The target, a bacterial protein of the adenylyltransferase/cytidyltransferase family: MRTLDKLQSLEALAEQRERWRREGRTVALANGVFDLLHVGHVRYLEGARALADVLVVAVNSDASTRAYKGPGRPIIPENERAELVAALACTDAVLVFDEPNVRGIIRALRPDVHVKGTDYTPDTIPEADEVCAYGGRTAVSGDPKDHSTTALAARLKP

The starting design, a 64-residue minibinder: MTFDEMLEQLEQLFIGGETYEAQEFAREVMAAAKTPEEKEQVKRIVIDYSDSPDSPFVKEILRQ

Computed backbone of the complex, before any changes:
């Protein structure tokens, strides 16, 4: 599948979501800004993909990002951020959203798992009640808290 | 390490994707901040590299 073919509207994904449901395939939803993509994002998304048969990633629009970060962010336009995320092998579908959070996407897609990064704990995920109401679950993914490359870099200093 | 060197290191950790280490170091840099202006510099970096406004980590830094 070509990278740009993974970019879809919420309406198209809702139809695709029903096909996946009939096929017995589980869906994970991950979300973020993904400005200046890095290995932490990749590890987050790969961990999310490991929790389901399909990974859908929701990317904040330029307007949605600017609303909370202010002028000067995002650095990378939404279409390029979405394309970069779609290029990842772990990503099956990508959409861009204008809302401040993914509650509308959760209501439309009813993912089996909503996944947040390690800056959350399971009890701090704000959408958890909505997800649990339809029988879904929430999870956290990304680097373990006790993993450290700073300690390794300190041993390698001249 | 000077405060400016701490800010530079913090930004490099975020840019490099060392998310957990960046979060730990942000707490150290915030504790070292002596003026409101220095605190705002830490907050700006944390906001600039965040993926969600409702992150518990972001909220922790912003209320300093």
């Amino acid at each position: 599948m070509r990278t740009l073919d993974k970019l879809q509207s919420l309406e198209a994904l809702a139809e695709q979501r029903e096909r996946w449901r009939r096929e017995g395939r589980t869906v994970a939803l991950a979300n973020g800004v993904f400005d200046l993509l890095h290995v932490g994002h990749v590890r987050y998304l790969e961990g999310a993909r490991a929790l389901a048969d399909v990974l859908v990633v929701a990317v904040n629009s330029d307007a949605s990002t600017r609303a909370y970060k202010g002028p000067g962010r995002p650095i990378i336009p939404e279409n390029e951020r979405a394309e970069l995320v779609a290029a990842l092998a772990c990503t099956d579908a990508v959409l861009v959203f204008d809302e401040p959070n993914v509650r509308g996407i959760i209501r439309a897609l009813r993912p089996d798992v909503h996944v947040k990064g390690t800056d959350y704990t399971p009890d701090t995920i704000p959408e958890a009640d909505e997800v649990c109401a339809y029988g879904g679950r929430t999870a956290v993914s990304g680097d373990p808290k006790d993993h450290s490359t700073t300690a390794l870099a300190a041993r390698l200093k001249p | 390490m000077t405060f400016d060197e701490m800010l530079e290191q913090l930004e490099q950790l975020f840019i490099g994707g060392e998310t957990y280490e960046a979060q730990e170091f942000a707490r150290e840099v915030m504790a070292a901040a002596k003026t409101p202006e220095e605190k705002e510099q830490v907050k700006r970096i944390v906001i600039d590299y965040s993926d969600s406004p409702d992150s518990p980590f972001v909220k922790e830094i912003l209320r300093q």

At the site, a binder loop running from S50 to S55 lay against the target's V33, F34, H41, Y68, K69, K116, D119 and Y120. The binder's third helix met target K69 and R73, while the region around the start of its second helix reached target K145, S148 and T149. The structures and outcomes described here were all computed rather than measured.

Each mutant was made from the best design so far, called the reference, and compared with it. Residues belong to the binder unless marked as the target's.

## Mutant 1: F14Y

F14, in the first helix, only grazed target H38. Our model estimated that F14Y diminished binding, so the starting design remained the reference. The tyrosine grazed the same histidine, and the contacts did not explain the loss.

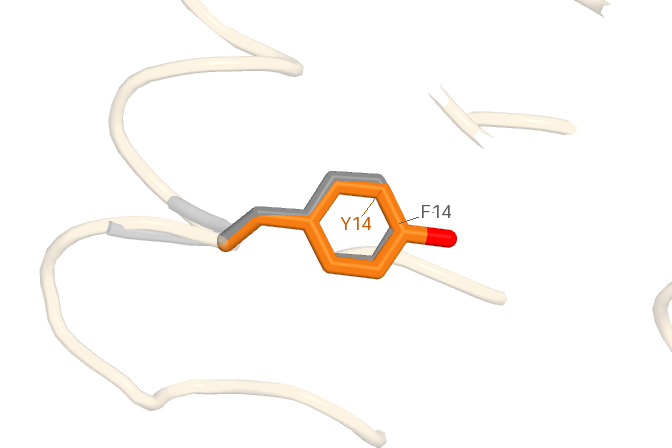
F14Y, with the old side chain gray and the new one orange; target residues, blue in the close-ups, are too distant to appear here. Here and below, any dashes link polar atoms that lie close in one sampled model; some don't hold up in repeat predictions, and the text doesn't count them.

## Mutant 2: F14Y+S52W

The same swap was paired with a tryptophan at loop position 52, where serine had hydrogen-bonded to target K116 and Y120 and, through its backbone, to target Y68. With F14Y+S52W, the binder was expected to bind more tightly, and both swaps entered the reference.

W52 hydrogen-bonded to the backbone of target N31 and nestled among target N31, Y44, K116, G117, D119 and Y120. Q23 also gained a hydrogen bond to target D119. Since F14Y alone had been unfavorable, the credit went to S52W, whose broad indole ring probably filled space that serine left empty while still offering a hydrogen bond donor.

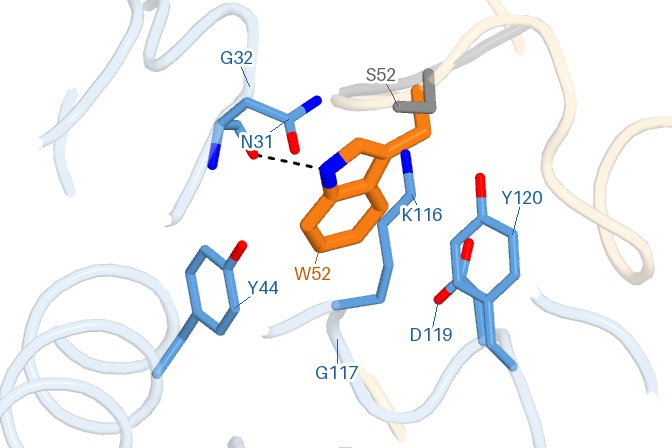
S52W among target N31, Y44, K116, G117, D119 and Y120.

## Mutant 3: E18K+W52D

E18, in the loop before the second helix, hydrogen-bonded to target H147 and lay near the like charge of target D143. W52 occupied the pocket by target N31 and Y44. Against the target, the E18K+W52D form was predicted to perform worse than the reference and was dropped.

K18 found no lasting partner. D52 formed a salt bridge with target K116 and contacted target Y120, but gave up most of the ring's packing. That loss plausibly mattered, although neither swap was tested alone.

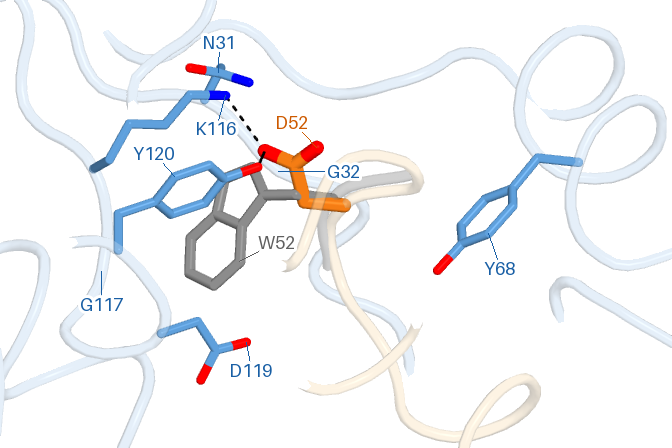
W52D with target N31, Y68, K116 and Y120.

## Mutant 4: Y49F+P56G

Y49, in the third helix, skimmed target L36, K69 and R73, while P56, opening the fourth helix, rested on target Y120 and T124. The Y49F+P56G variant was predicted to lose affinity for the target and was set aside.

F49 leaned on target H38, but G56 only brushed target D119, to which S55 no longer hydrogen-bonded. Glycine may have removed packing and loosened the backbone, though its effect could not be separated from that of Y49F.

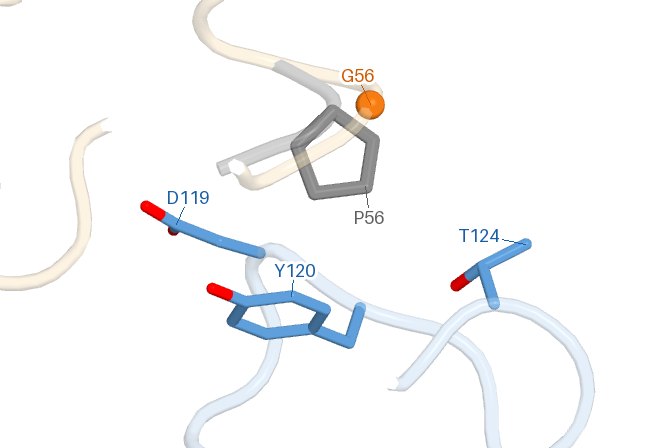
P56G beside target D119, Y120 and T124.

## Mutant 5: L13S+E18D

L13, in the first helix, had no persistent contact with the target, and loop residue E18 hydrogen-bonded to target H147. Bearing L13S+E18D, the binder bound with about the same modelled strength, and the reference stood.

S13 likewise stayed out of the interface. D18 kept the hydrogen bond, packed against the same histidine and remained near target D143. The shorter acid apparently did much the same job.

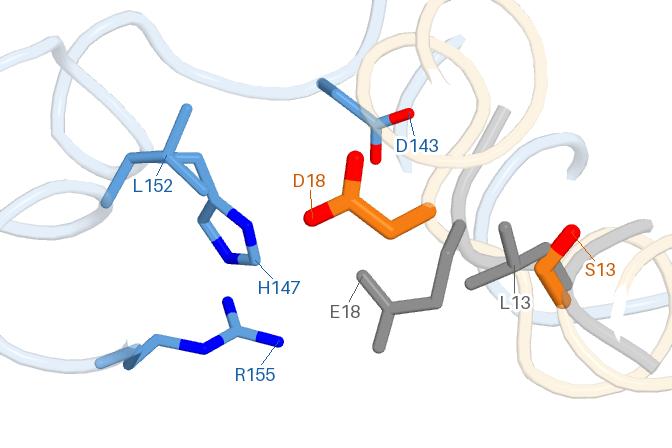
L13S+E18D with target D143, H147, L152 and R155.

## Mutant 6: S55D

Loop residue S55 lay against target D119 and hydrogen-bonded to it, while its backbone bonded to target Y120. Following S55D, the binder was predicted to bind far less tightly, and the swap was discarded.

The mutant could not be placed reliably on the target, so its contacts were unknown. A likely cause was the exchange of a hydroxyl that could donate a hydrogen bond to aspartate for a carboxylate that would repel it.

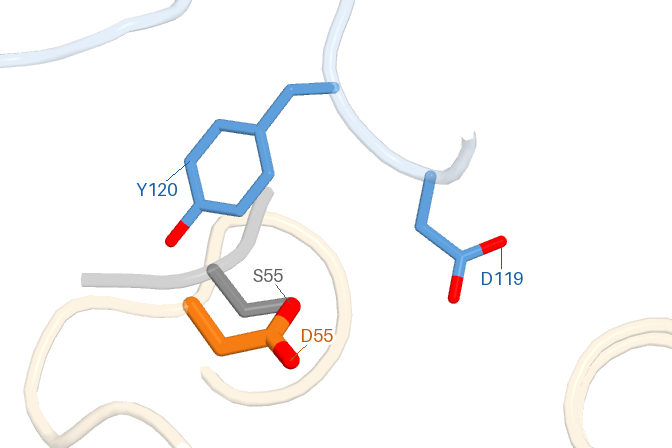
S55D next to target D119 and Y120.

## Mutant 7: D48E

D48, in the third helix, packed against target R73 in a salt bridge, and its backbone hydrogen-bonded to target K69 and R73. Our model estimated that D48E weakened binding, so the aspartate stayed.

E48 kept the salt bridge but lost the packing and the backbone bond to target R73. R44 also lost its hydrogen bond to the backbone of target K69. Charge alone seemed insufficient, as one extra methylene probably disturbed the seating of the helix.

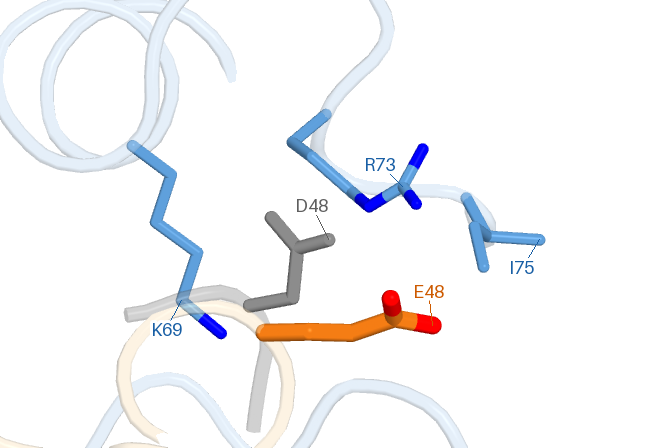
D48E with target K69, R73 and I75.

## Mutant 8: D54V

Loop residue D54 made a salt bridge with target K116, hydrogen-bonded to target Y120 and touched target P126, close to the like charge of target E127. With D54V, the binder was expected to bind much less tightly, and the reference was unchanged.

No dependable model of the complex emerged. Valine can make neither polar side-chain interaction, which presumably cost more than any relief from repulsion could repay.

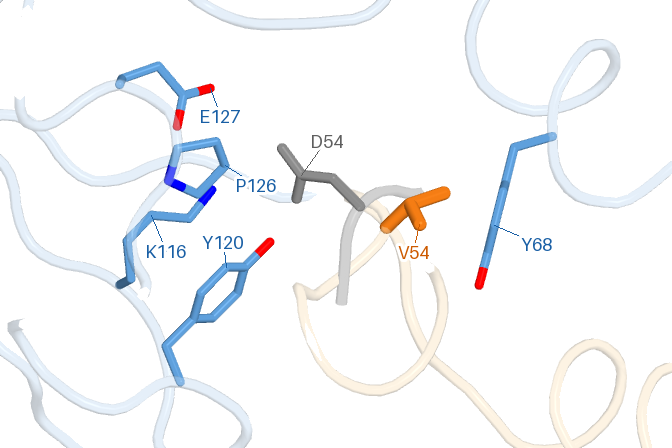
D54V amid target K116, Y120, P126 and E127.

## Mutant 9: E18K+W52E

These swaps again replaced E18, the partner of target H147, and W52, which spanned the pocket from target N31 to Y120. The E18K+W52E form performed worse than the reference in the prediction and was not kept.

K18 only grazed target D143. E52 formed a salt bridge with target K116 and hydrogen-bonded to target N31 and Y120, but D51 lost its backbone-to-backbone bond with target V33, and D54 let go of target Y120 and P126. New polar contacts may have been a poor substitute for the ring, though E18K could share the blame.

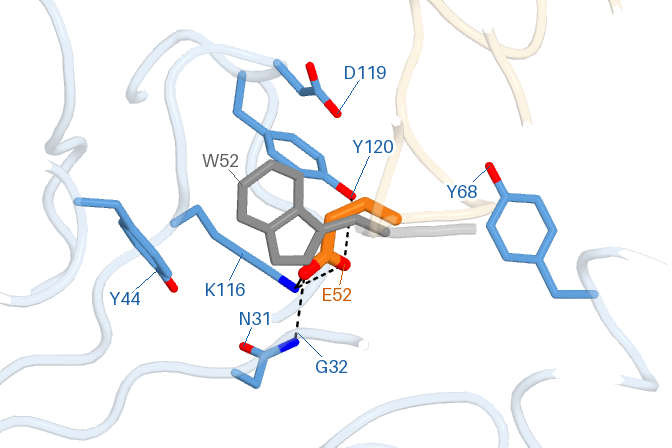
W52E with target N31, Y44, K116 and Y120.

## Mutant 10: D48Y

Tyrosine replaced D48, the third-helix acid paired with target R73. The D48Y variant suffered a large loss of predicted affinity and was rejected.

Y48 lay against target L36, R73 and I75, but the salt bridge was gone. As with D48E, so were the backbone bond to target R73 and the bond from R44 to target K69. Losing both the fit and the charge would explain why tyrosine cost more than glutamate.

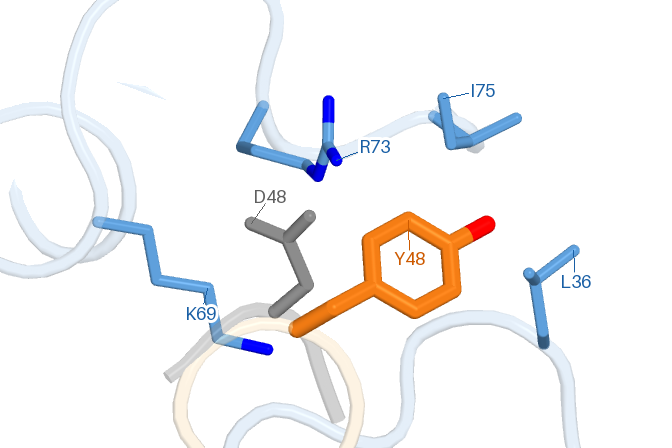
D48Y beside target L36, K69, R73 and I75.

## Mutant 11: S50K

Loop residue S50 hydrogen-bonded to target Y68 through its hydroxyl and to target Y68 and K69 through its backbone. Bearing S50K, the binder was computed to bind less strongly, and serine was retained.

K50 kept the backbone bonds and traded the hydroxyl bond for a salt bridge with target D119. Meanwhile, Q23 lost its bond to that aspartate, D51 its backbone pairing with target V33, and W52 its packing against target N31. The long side chain seemed to gain its partner at its neighbors' expense.

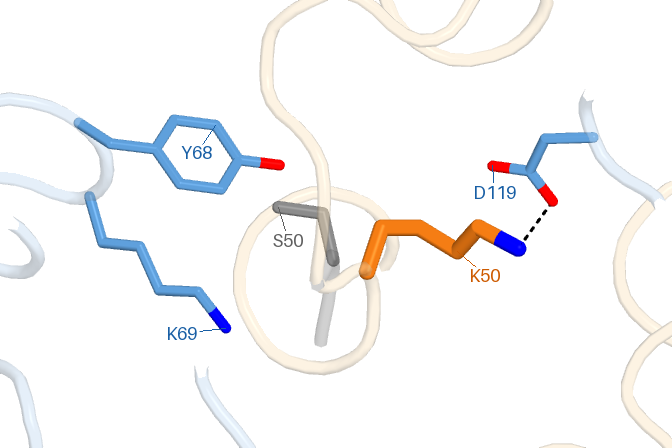
S50K with target Y68, K69 and D119.

## Mutant 12: P56V

Valine replaced P56, which sat against target Y120 and T124 at the head of the fourth helix. Following P56V, the binder was predicted to hold the target less tightly, so the proline stayed.

V56 made only glancing contact with target T124 and no longer packed against target Y120. A hydrophobic group of similar size was not enough, suggesting that proline's ring shape or backbone restraint mattered.

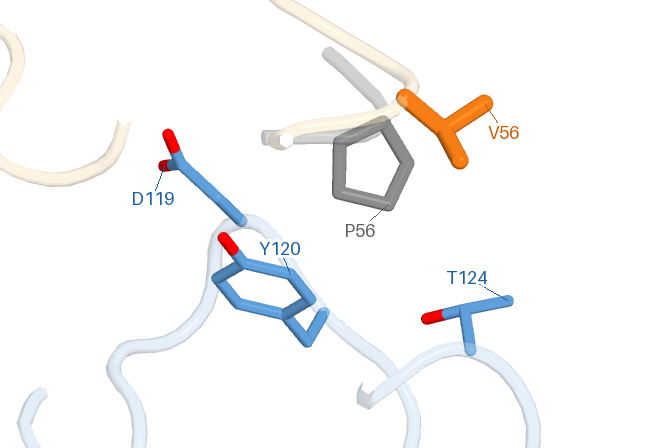
P56V near target D119, Y120 and T124.

## Mutant 13: W52I

Isoleucine replaced W52, which filled its pocket and hydrogen-bonded to the backbone of target N31. Our model estimated that W52I greatly diminished binding, and the reference kept its tryptophan.

The binder's position became too uncertain to assign contacts. This single swap suggested that hydrophobicity alone did not satisfy the pocket, since isoleucine has neither the flat surface nor the NH donor of an indole.

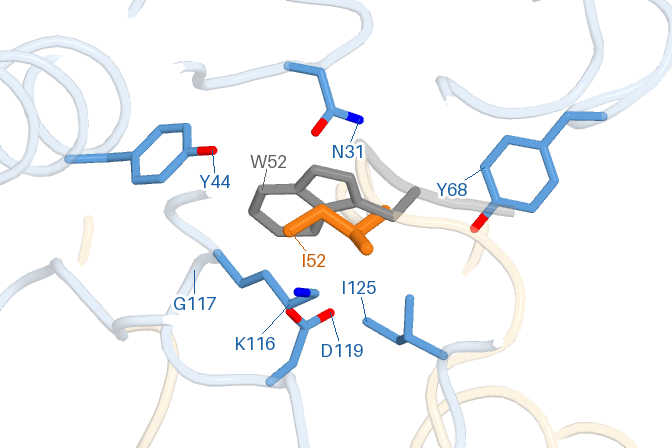
W52I among target N31, Y44, K116, G117 and D119.

## Mutant 14: T19I

T19, at the start of the second helix, made a backbone hydrogen bond to target D143. With T19I, tighter binding was expected, and this mutant became the reference, carrying F14Y+T19I+S52W.

I19 no longer showed that bond and instead rested against target H38. Isoleucine retains threonine's branched shape while adding nonpolar surface, which probably suited the histidine ring.

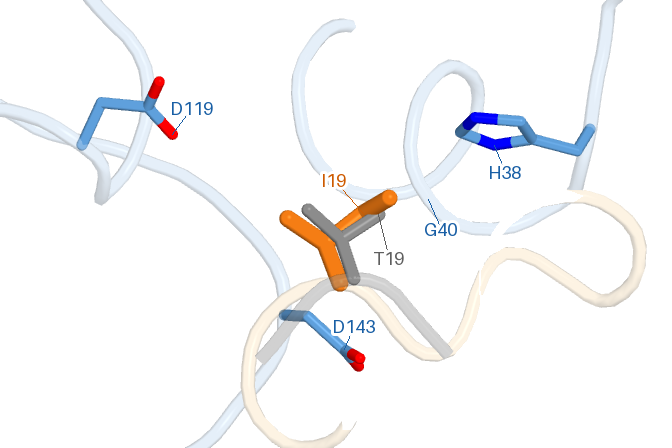
T19I with target H38, G40, D119 and D143.

## Mutant 15: S50F

In the new reference, loop residue S50 hydrogen-bonded to target Y68 and, through its backbone, to target K69. Against the target, the S50F form was predicted to perform far worse than the reference and was abandoned.

The calculation gave no trustworthy bound arrangement. Together with S50K, the result suggested that this position needed a small side chain, its hydroxyl, or both.

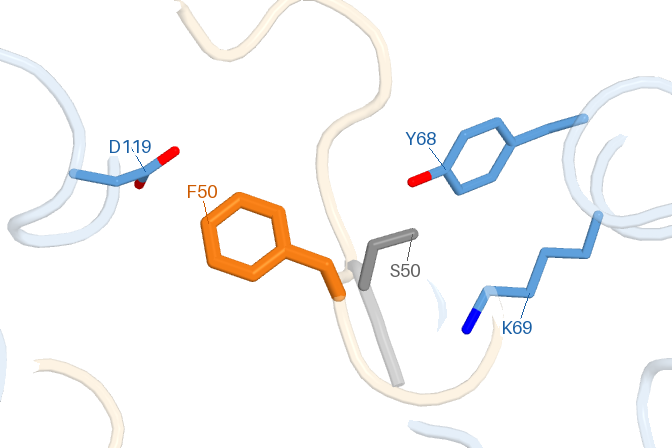
S50F beside target Y68, K69 and D119.

## Mutant 16: E21K

This swap reversed the charge of E21, a second-helix residue that leaned on target T149. The E21K variant roughly kept the predicted affinity of the reference and was not adopted.

K21 had no regular partner, but I19 gained a backbone bond to target D143, and Y20 settled against target T118 and D143. Either these gains offset the loss or the original contact contributed little.

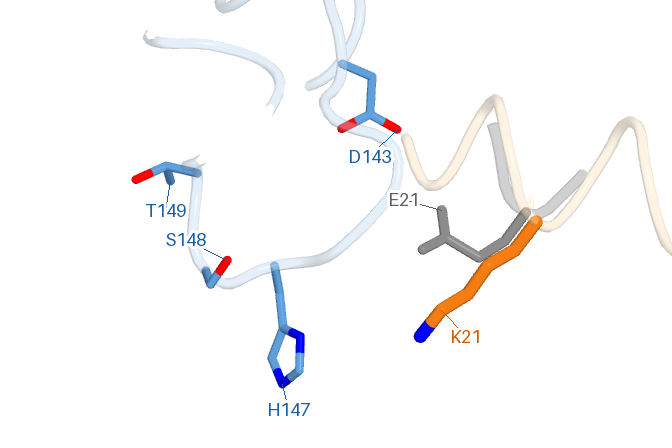
E21K with target D143, H147, S148 and T149.

## Mutant 17: Y20N+W52S

Y20, in the second helix, lay against target K145, and W52 sat among target N31, Y44, G117, D119 and Y120. Bearing Y20N+W52S, the binder was modelled as binding much less strongly, and neither swap was kept.

N20 hydrogen-bonded to target T118 and the backbone of target D143, while S52 bonded to target Y68 and Y120. These bonds apparently could not replace the aromatic packing. Earlier mutants pointed toward position 52, but the share due to Y20N remained unknown.

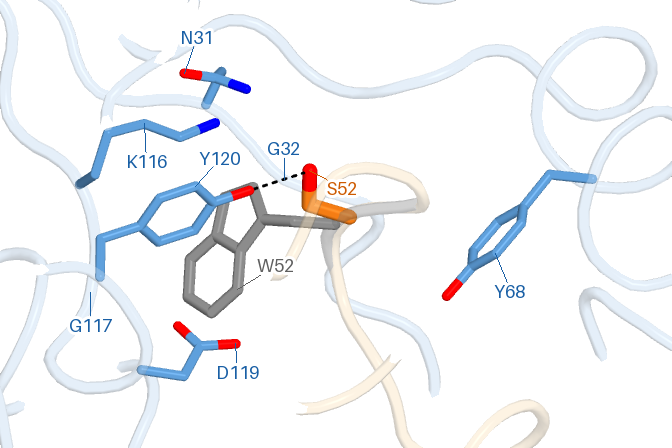
W52S with target N31, Y68, K116 and Y120.

## Mutant 18: Q23H

Q23, in the second helix, hydrogen-bonded to target D119. Following Q23H, the binder was predicted to bind the target more tightly, and the swap joined the reference.

H23 lost that bond and only brushed the aspartate, so the contacts offered no explanation for the gain.

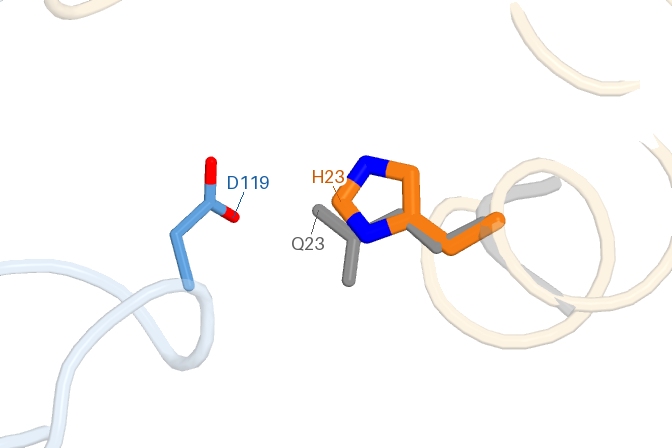
Q23H next to target D119.

## Mutant 19: G17H

G17, in the loop before the second helix, made faint contact with target H38, V39, G40 and D143. Our model estimated that G17H sharply reduced binding, and the glycine was retained.

H17 pressed against target H38 and V39, while I19 lost its contact with that histidine. Farther away, D48 and S50 lost backbone bonds to target R73 and Y68, respectively. The added bulk may have wedged the binder out of position.

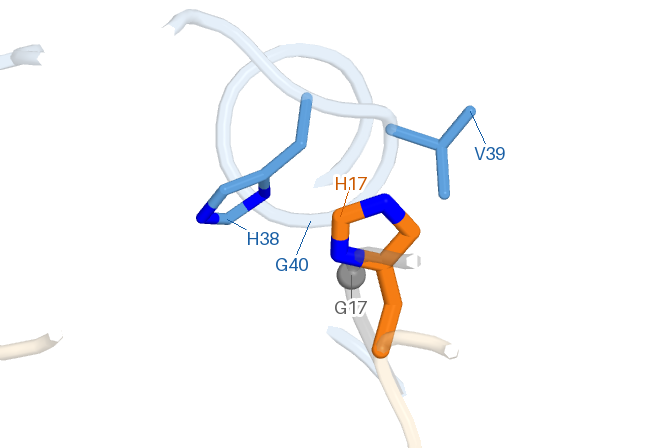
G17H beside target H38, V39 and G40.

## The final design

The best design carried F14Y+T19I+Q23H+S52W and was predicted to bind far better than the start, with a confidently modelled interface. F14Y came along with S52W and never showed a benefit of its own.

Its sequence: MTFDEMLEQLEQLYIGGEIYEAHEFAREVMAAAKTPEEKEQVKRIVIDYSDWPDSPFVKEILRQ

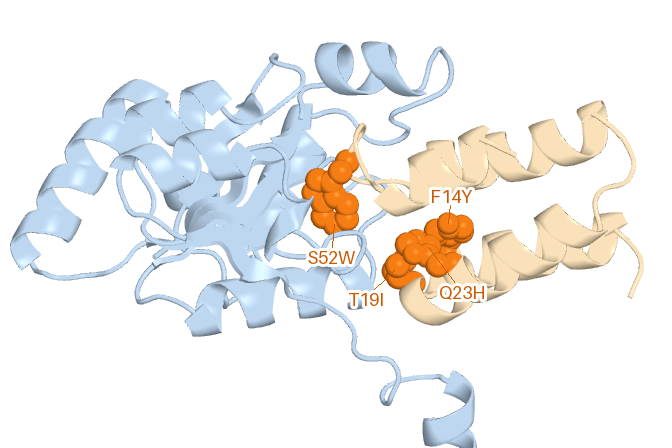
The final complex, with the target pale blue, the binder pale orange and the side chains that differ from the start as orange spheres.

## What the target wanted

The predictions favored an interface carried by positions 48 to 56. At its center was tryptophan 52, supplying broad packing and a hydrogen bond to the backbone of target N31. Around it, they favored aspartate at 48 for target R73 and at 54 for target K116 and Y120, serine at 50 for target Y68 and at 55 for target D119, and proline at 56 against target Y120. D51, bonded to target V33, F34 and H41, and P53, against target Y68, were never varied.

Outside this stretch, the predictions preferred nonpolar isoleucine at 19 against target H38 and, for unclear reasons, histidine at 23. They tolerated a charge reversal at 21 and the paired swaps L13S+E18D.

They disfavored bulk at 17 and 50, larger side chains at 48, an acid at 55, loss of the acid at 54 or the proline at 56, and every mutant that gave up the tryptophan. A new salt bridge or packing contact tended not to help when it came at the cost of the hydrogen bonds around it.